Researcher: This site on the NADPH-dependent FMN reductase from Tessaracoccus mixes greasy side chains, exposed loop backbone and charges of both signs. How does a nanobody satisfy them all?

The target: MALKLIVTSTRDSRVGDAIAQRIAPAIAEGAGREVEVLDLVDVNLPLSLEPQMPSLGNYQHATTKAWAETVASADGFVFLTPEYNGFFTAAAKNAVDTVYAEWGGKPAAIVGYGFAGANRAVPMLAQLLTNVNLEVAESSVQMPFGEALGEEGLDIDALVAPHIDALRALGAQLA

The starting nanobody, numbered sequentially along its chain: QVQLQESGGGLVQAGGSLRLSCAASGNTYSIDALGWYRQAPGKEREFVAAIDRAGSAIYADSVKGRFTISRDNAKNTVYLQMNSLKPEDTAVYYCASDLVKYWGQGTQVTVSS

Predicted complex (target, then binder):
Amino acid sequence: MALKLIVTSTRDSRVGDAIAQRIAPAIAEGAGREVEVLDLVDVNLPLSLEPQMPSLGNYQHATTKAWAETVASADGFVFLTPEYNGFFTAAAKNAVDTVYAEWGGKPAAIVGYGFAGANRAVPMLAQLLTNVNLEVAESSVQMPFGEALGEEGLDIDALVAPHIDALRALGAQLA
Amino acid sequence: QVQLQESGGGLVQAGGSLRLSCAASGNTYSIDALGWYRQAPGKEREFVAAIDRAGSAIYADSVKGRFTISRDNAKNTVYLQMNSLKPEDTAVYYCASDLVKYWGQGTQVTVSS
Repeated sequence: MALKLIVTSTRDSRVGDAIAQRIAPAIAEGAGREVEVLDLVDVNLPLSLEPQMPSLGNYQHATTKAWAETVASADGFVFLTPEYNGFFTAAAKNAVDTVYAEWGGKPAAIVGYGFAGANRAVPMLAQLLTNVNLEVAESSVQMPFGEALGEEGLDIDALVAPHIDALRALGAQLA
Repeated sequence: QVQLQESGGGLVQAGGSLRLSCAASGNTYSIDALGWYRQAPGKEREFVAAIDRAGSAIYADSVKGRFTISRDNAKNTVYLQMNSLKPEDTAVYYCASDLVKYWGQGTQVTVSS
């Protein structure tokens, strides 16, 4: 069983996929287990068409059932989020909303990034994850762009480097 | 595509004030935040301030209390009010979006002693 690092950004110009590749090793090292990157672009969840509330567990659609199996197979989660309009992403909301019981009792953590390190999106996402009975780590890692954002774009190594110890500690909380 | 256009740079005496503008045009619907960076000759580019669509702002420590970032969502324009300017504020100021590939061309601010 592995931890799932969920890439929640889906815009064409996103950087979340590159960030995930760079942070996953540090999280895995801290957790003492493998981290699988799970990109919501690839998962491609529709807005839910389920006729009943997910909390009832009566999933009808194949996409819902496949997502349920994916979530059920994880020992814990790291959500990687930018801040869109002061909030976490619509894709993250949809992924959490699509299933219910499969989240419960598992550890979760959040890594935020952006000009302010997603300082508003992170606590709001923590609230959402708590509402589906995830055990959310007390501390998050927030990576403000700072000097990592340069003329040629975002330097992923420079963005992540100051946070490597915190990412290892975050991984240890999910062990 | 998004285009960012800075304006308002110039020469000012120490202690003076200057207001920079960054107008965003094109497909701006996906831009949540706009920010300012600056680069003095021979120095690394540094973060100055950023503001999101809701008006929440952050500042580098070096400019807190002297600079104010604001935004007019109707005009897709962000402003940097720079007060109590010091010679060390001399730099080219660049506007950037949270969509990391969009930068302005820069506007020169020169603060004379």

Modeller: Every structure and outcome here is a computed prediction, not a measurement. Initially, the binder's Ala33, Tyr37, Ala50 and Asp98 gather around target Phe115, while its Asp98 and Asp52 pair with target Arg11 and Arg120, respectively.

Researcher: Summarise the binding consequence of I31L/S56F/D98E.

Modeller: Predicted binding is about the same, so the starting design remains the parent sequence. In the binder, Phe56 in CDR2 gains packing against target Asn119 and Arg120, but Glu98 in CDR3 lacks the salt bridge to Arg11, perhaps offsetting that. Position 31 makes no lasting contact either way.

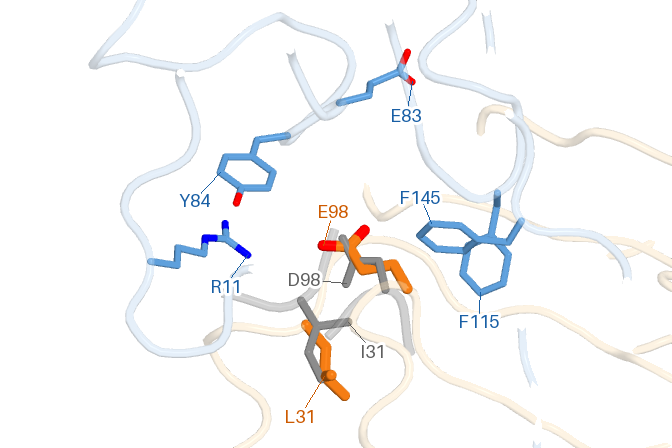
D98E and I31L near target Arg11 and Phe115, with old side chains gray, new ones orange and target residues blue. These views use one predicted model apiece and draw its polar contacts as dashes; the description keeps to bonds found in a majority of the models.

Researcher: Before I order I58Y/D98E/V100G, does it hurt binding?

Modeller: No, it is predicted to help, and becomes the parent sequence. The binder's Tyr58 extends CDR2 packing from target Ala116 to Pro144, and Glu98 keeps the Arg11 salt bridge this time. Gly100 gives up valine's hydrophobic packing, but neighbouring Leu99 now settles against target Val15 and Phe145. Those gains may outweigh losses such as the Arg120 salt bridge.

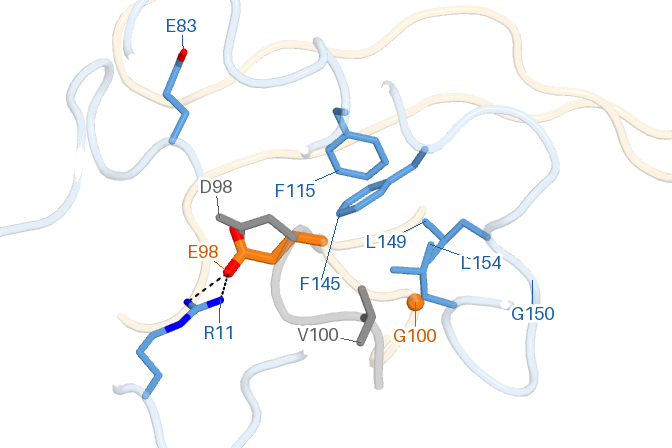
V100G and D98E with target Arg11, Phe115, Phe145 and Leu149.

Researcher: Classify D52V/G55A: affinity-enhancing, affinity-reducing or neutral?

Modeller: Affinity-reducing, by prediction, so it is dropped. Valine removes a binder acid lying near target Glu83, which sounds favourable, and alanine replaces a CDR2 glycine grazing target Arg120. No reliable pose emerges, so contacts cannot explain the loss.

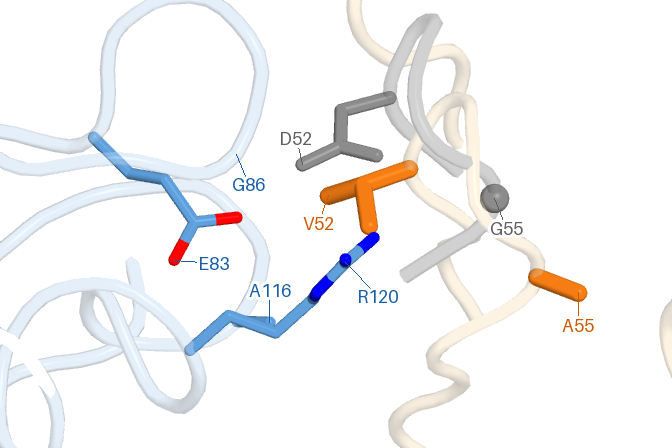
D52V and G55A near target Glu83 and Arg120.

Researcher: How does binding shift, if at all, with A54Y/L99Y?

Modeller: Predicted binding shifts downward, and the parent sequence stays. The binder's Tyr99 keeps leucine's partners, target Val15 and Phe145. Its Tyr54 rests on target Asn85 but lacks alanine's backbone hydrogen bond to Arg120, a possible cost.

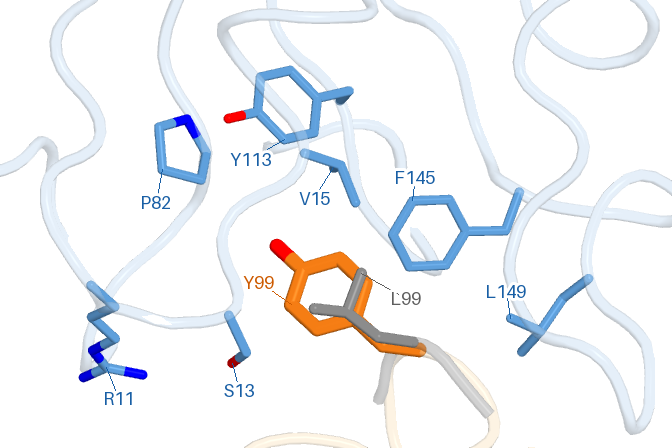
L99Y beside target Val15 and Phe145.

Researcher: Help me understand how A54D/G100M affects recognition.

Modeller: Modelled recognition suffers badly, and neither swap is kept. The binder's Ala54 hydrogen-bonded to target Arg120, and its Gly100 skimmed the target loop from Leu149 to Glu151. Methionine might crowd that loop, but the mutant has no trustworthy pose to inspect.

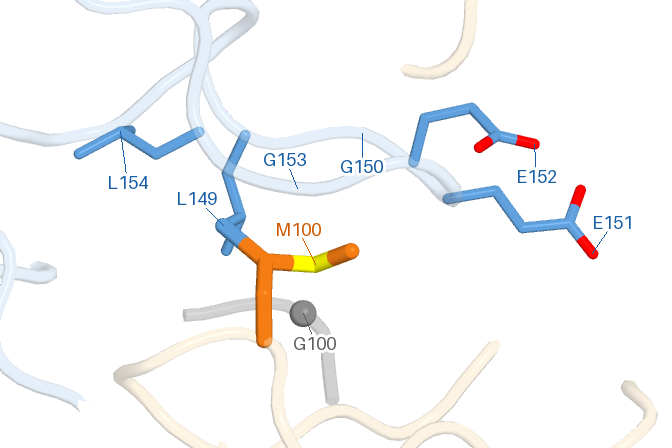
G100M beside target Leu149, Gly150 and Glu151.

Researcher: What does L34Y/G35E do?

Modeller: It lowers predicted binding and is set aside. Both CDR1 positions only brushed target Phe115; now Glu35 presses on that ring and Tyr34 has no stable contact. The binder shifts, regaining the Arg120 salt bridge but losing its bonds to target Gly146 and Glu151. An acid probably makes a poor partner for a nonpolar ring.

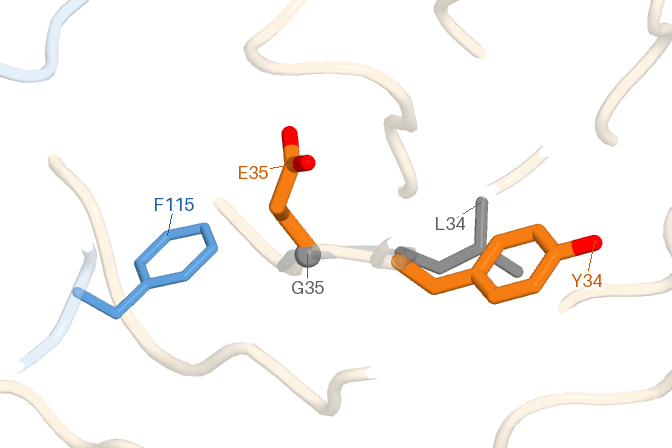
G35E and L34Y near target Phe115, with the old binder laid onto the new pose.

Researcher: Does G35S/Y58W cost any binding?

Modeller: Yes, predicted binding suffers, so the parent sequence holds. The binder's Ser35 meets target Phe115, but its Trp58 keeps only Ala116, missing the Pro144 that tyrosine reached. Framework Phe47 also loses its backbone hydrogen bond to target Glu147. A larger ring need not cover more surface.

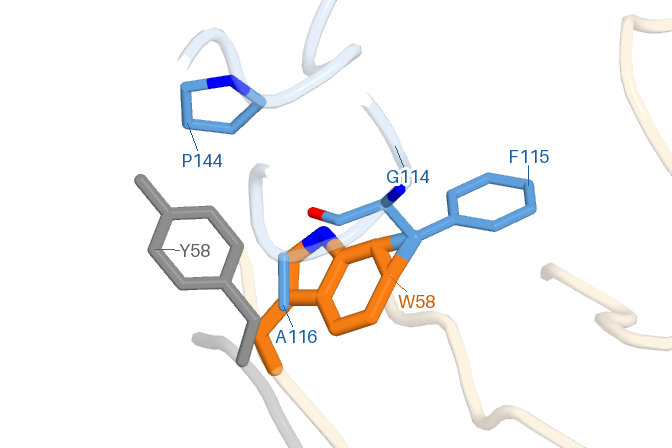
Y58W near target Ala116 and Pro144.

Researcher: How would you classify Y58K/L99W?

Modeller: As strongly affinity-reducing in the prediction, and it is discarded. Lysine puts a charge where the binder's Tyr58 covered target Ala116 and Pro144, while tryptophan adds bulk where Leu99 met target Val15 and Phe145. Either could be responsible; the pose is too uncertain to say.

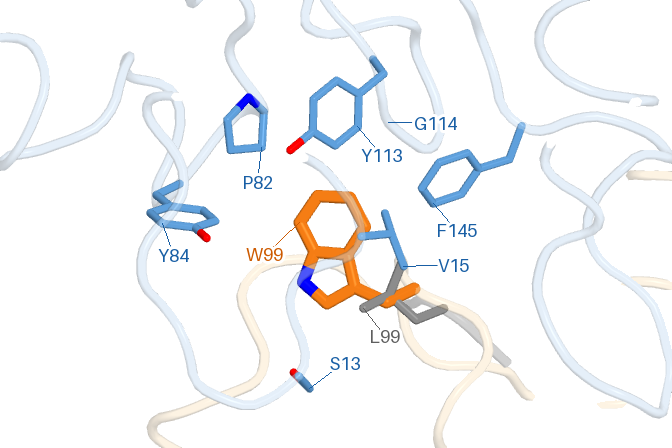
L99W near target Val15 and Phe145.

Researcher: Which way does binding move with L34Q/A54I?

Modeller: Predicted binding hardly moves, leaving the parent sequence in place. The binder's Gln34 grazes target Phe115 as leucine did. Its Ile54 trades the Arg120 hydrogen bond for packing on target Asn85, and its Asp32 gains a salt bridge to Arg11. These changes may balance out.

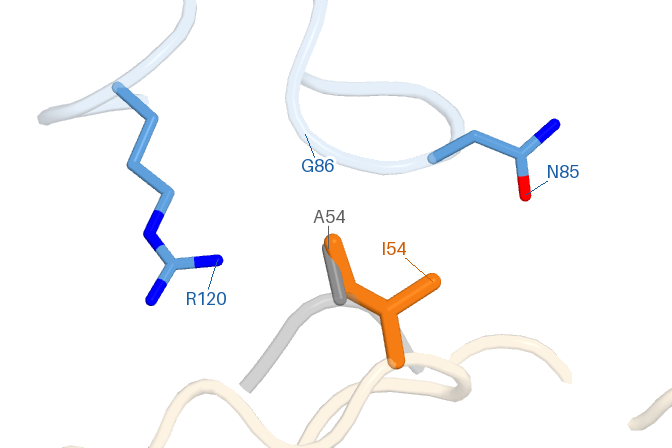
A54I near target Asn85 and Arg120.

Researcher: What happens to recognition with R53T/G100F?

Modeller: It falls sharply in the model, so neither swap survives. The binder's Arg53 only glanced off target Asn85, and Gly100 lay beside the target's Leu149 loop. A ring may not fit there, though no dependable pose shows this.

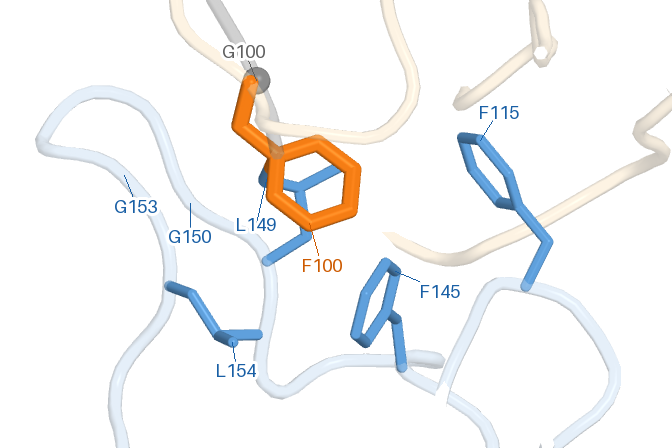
G100F near target Phe145, Leu149 and Gly150.

Researcher: Sum up the consequence of D52L/L99Y.

Modeller: Enhanced predicted binding, making this the parent sequence. The binder's Leu52 packs against target Glu83 where aspartate set like charges together, and its Ser56 now hydrogen-bonds to that glutamate. Tyr99 retains target Val15 and Phe145, while framework Arg45 trades its Glu151 salt bridge for a bond to the target's Leu149 backbone. Relieved repulsion may contribute, but neither swap is isolated.

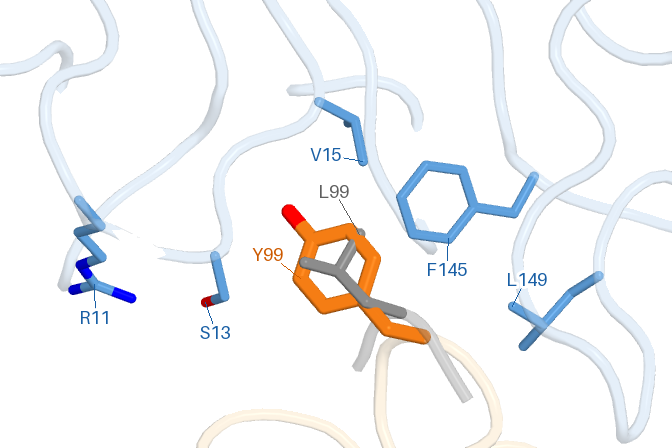
L99Y with target Val15, Phe145 and Leu149.

Researcher: Would G35F/G55E hurt binding?

Modeller: Yes, severely, according to the prediction, and it is not kept. The binder's Gly35 lay by target Phe115, and its Gly55 backbone bonded to target Arg120. No credible pose results. Glycine may supply room or backbone freedom that these spots need.

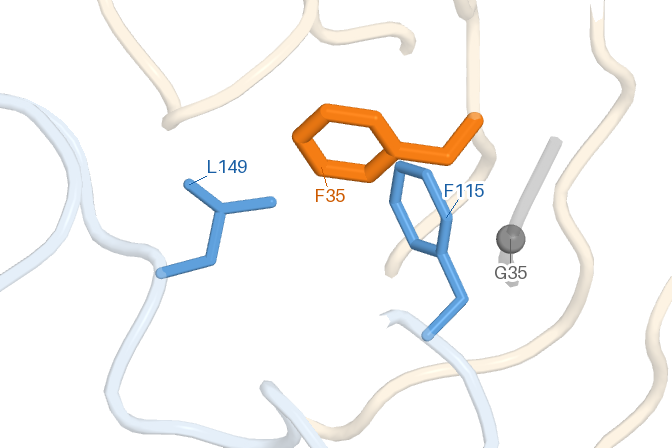
G35F near target Phe115 and Leu149.

Researcher: Which class does S97D/G100A fall into?

Modeller: Strongly affinity-reducing, as computed, so the parent sequence stands. Both CDR3 positions lightly touched target Leu149, and Ser97 also grazed Phe115. The pose is unresolved. Charge beside those greasy residues is one suspect; losing glycine's flexibility is another, since even small alanine restricts a backbone.

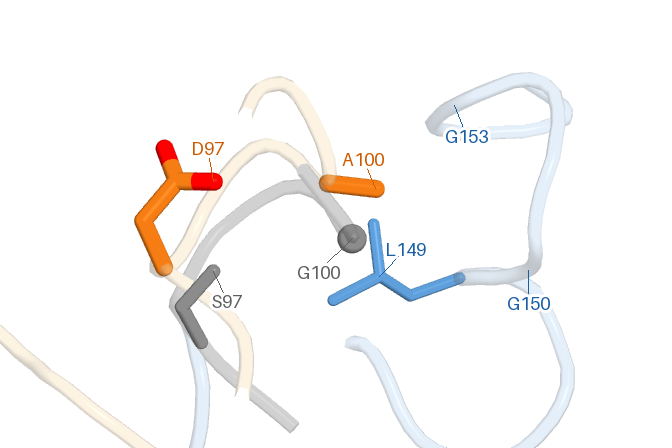
G100A and S97D near target Leu149 and Gly150.

Researcher: Does binding shift with A54F/S56L?

Modeller: It is predicted to shift far downward, and both swaps are dropped. The binder's Phe54 and Leu56 still pack against target Asn85 and Arg120, respectively. However, position 54 loses its hydrogen bond to Arg120, position 56 loses those to Glu83 and Arg120, and the binder's Ala57 loses one to Asn119. Grease alone seems a poor substitute for this polar network.

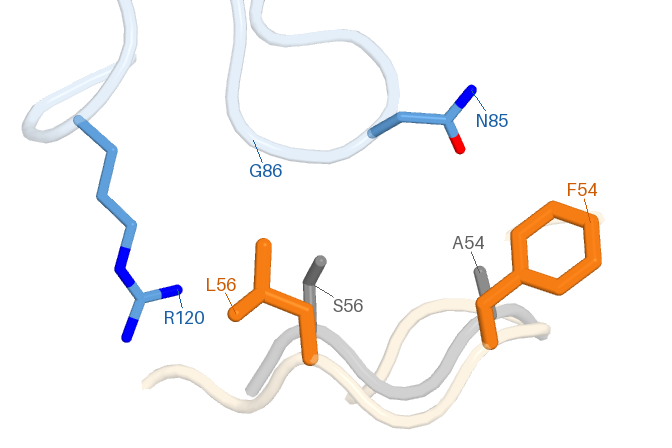
S56L and A54F near target Asn85 and Arg120, with the old binder laid onto the new pose.

Researcher: How does L34V/G35H/A96S affect recognition?

Modeller: Predicted recognition is much poorer, and the mutant is rejected. All three binder positions bordered target Phe115, and no firm pose remains. Every mutant replacing Gly35 has fared worse, hinting at limited room, though each carries other swaps.

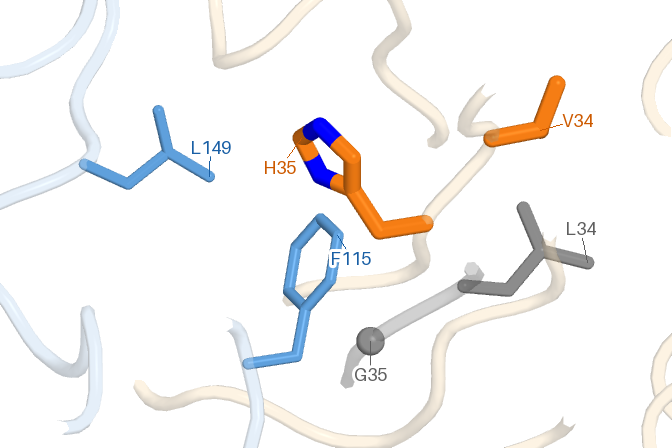
G35H and L34V near target Phe115 and Leu149.

Researcher: What is the consequence of Y29F/S56Y?

Modeller: Stronger predicted binding, so it becomes the parent sequence. The binder's Tyr56 gives up serine's hydrogen bonds but packs against target Asn119 and Arg120 and bonds to Asn119. Its Tyr58 now also reaches target Phe115. Position 29 has no steady contact before or after, so Tyr56 is the likelier cause, offering a hydroxyl that the earlier phenylalanine and leucine lacked.

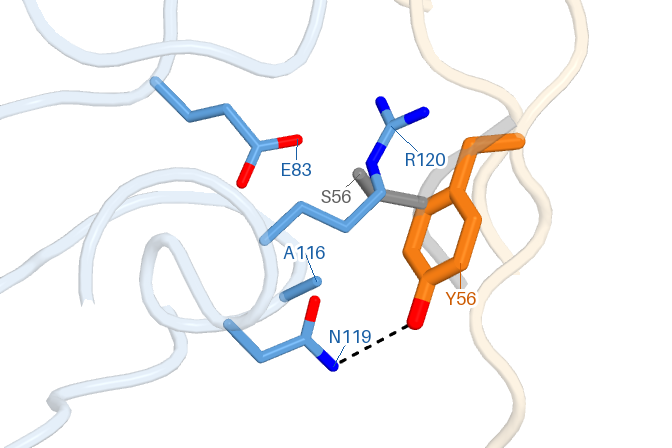
S56Y near target Glu83, Asn119 and Arg120.

Researcher: Before L52D/K101G goes on the order sheet, does it hurt binding?

Modeller: No, the prediction improves, and both swaps carry forward. The binder's Leu52 had been left only skimming the target. Asp52 restores the salt bridge to target Arg120, despite nearby Glu83, and the binder's Glu98 gains a hydrogen bond to the Phe115 backbone. Position 101 makes no stable contact either way. The better residue at 52 may depend on its neighbours.

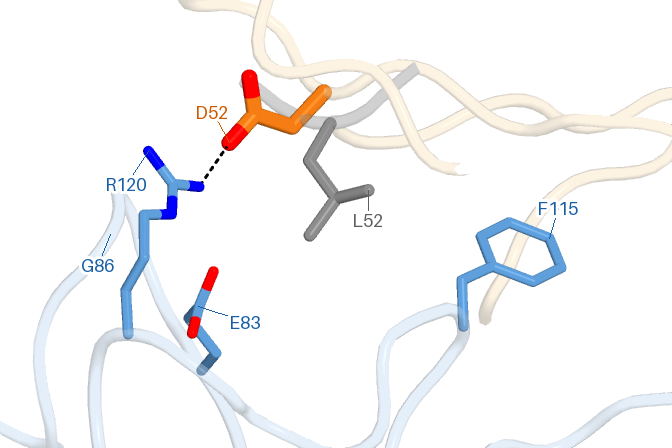
L52D near target Glu83 and Arg120.

Researcher: Classify D32S/Y58N/E98D.

Modeller: Strongly affinity-reducing by prediction, so it is not adopted. The binder's Asn58 bonds to target Asn119 but abandons Phe115 and Pro144. Its shorter Asp98 loses target Phe145 and the Phe115 backbone bond, while position 32 stays peripheral. The Arg120 salt bridge goes too. The smaller side chains probably leave too much hydrophobic surface uncovered.

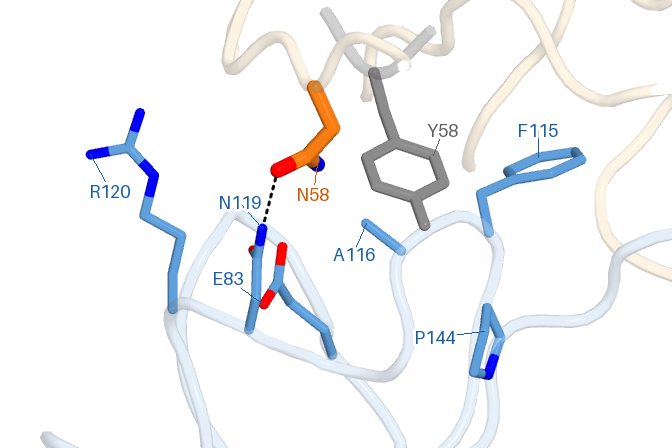
Y58N near target Phe115, Ala116, Asn119 and Pro144.

Researcher: Which design comes out best overall?

Modeller: The parent sequence from L52D/K101G, with a confidently modelled interface and far better predicted binding than the start. Its net swaps are Y29F/S56Y/I58Y/D98E/L99Y/V100G/K101G.

Its sequence: QVQLQESGGGLVQAGGSLRLSCAASGNTFSIDALGWYRQAPGKEREFVAAIDRAGYAYYADSVKGRFTISRDNAKNTVYLQMNSLKPEDTAVYYCASEYGGYWGQGTQVTVSS

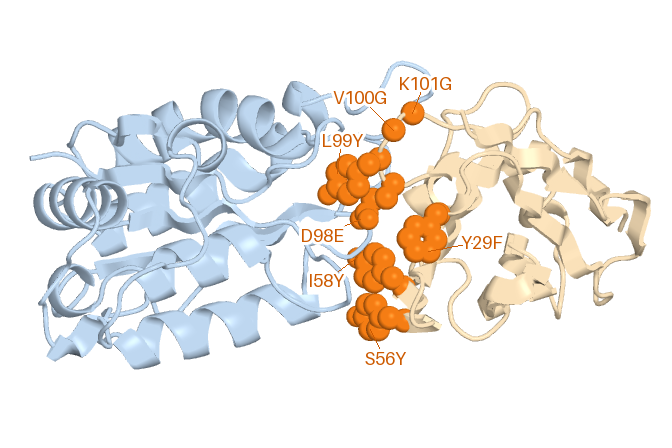
The final complex, target pale blue and binder pale orange, with side chains that differ from the start as orange spheres.

Researcher: So what does this target want from a binder?

Modeller: The predictions favour enclosing target Phe115 with the binder's small Ala33 and Ala50, aromatic Tyr37, Phe47 and Tyr58, and long Glu98. Binder Tyr99 covers target Phe145, while framework Tyr37, Arg45, Phe47 and Trp103 hydrogen-bond along the target loop from Gly146 to Gly150. At the polar edge, they favour binder Tyr56 against target Asn119 and, alongside it, Asp52 paired with Arg120.

They lean against replacing the binder's glycines at 35, 55 and 100, putting aromatics at 54, or giving up tyrosine at 58. Because swaps always come in groups, each of these preferences is an inference.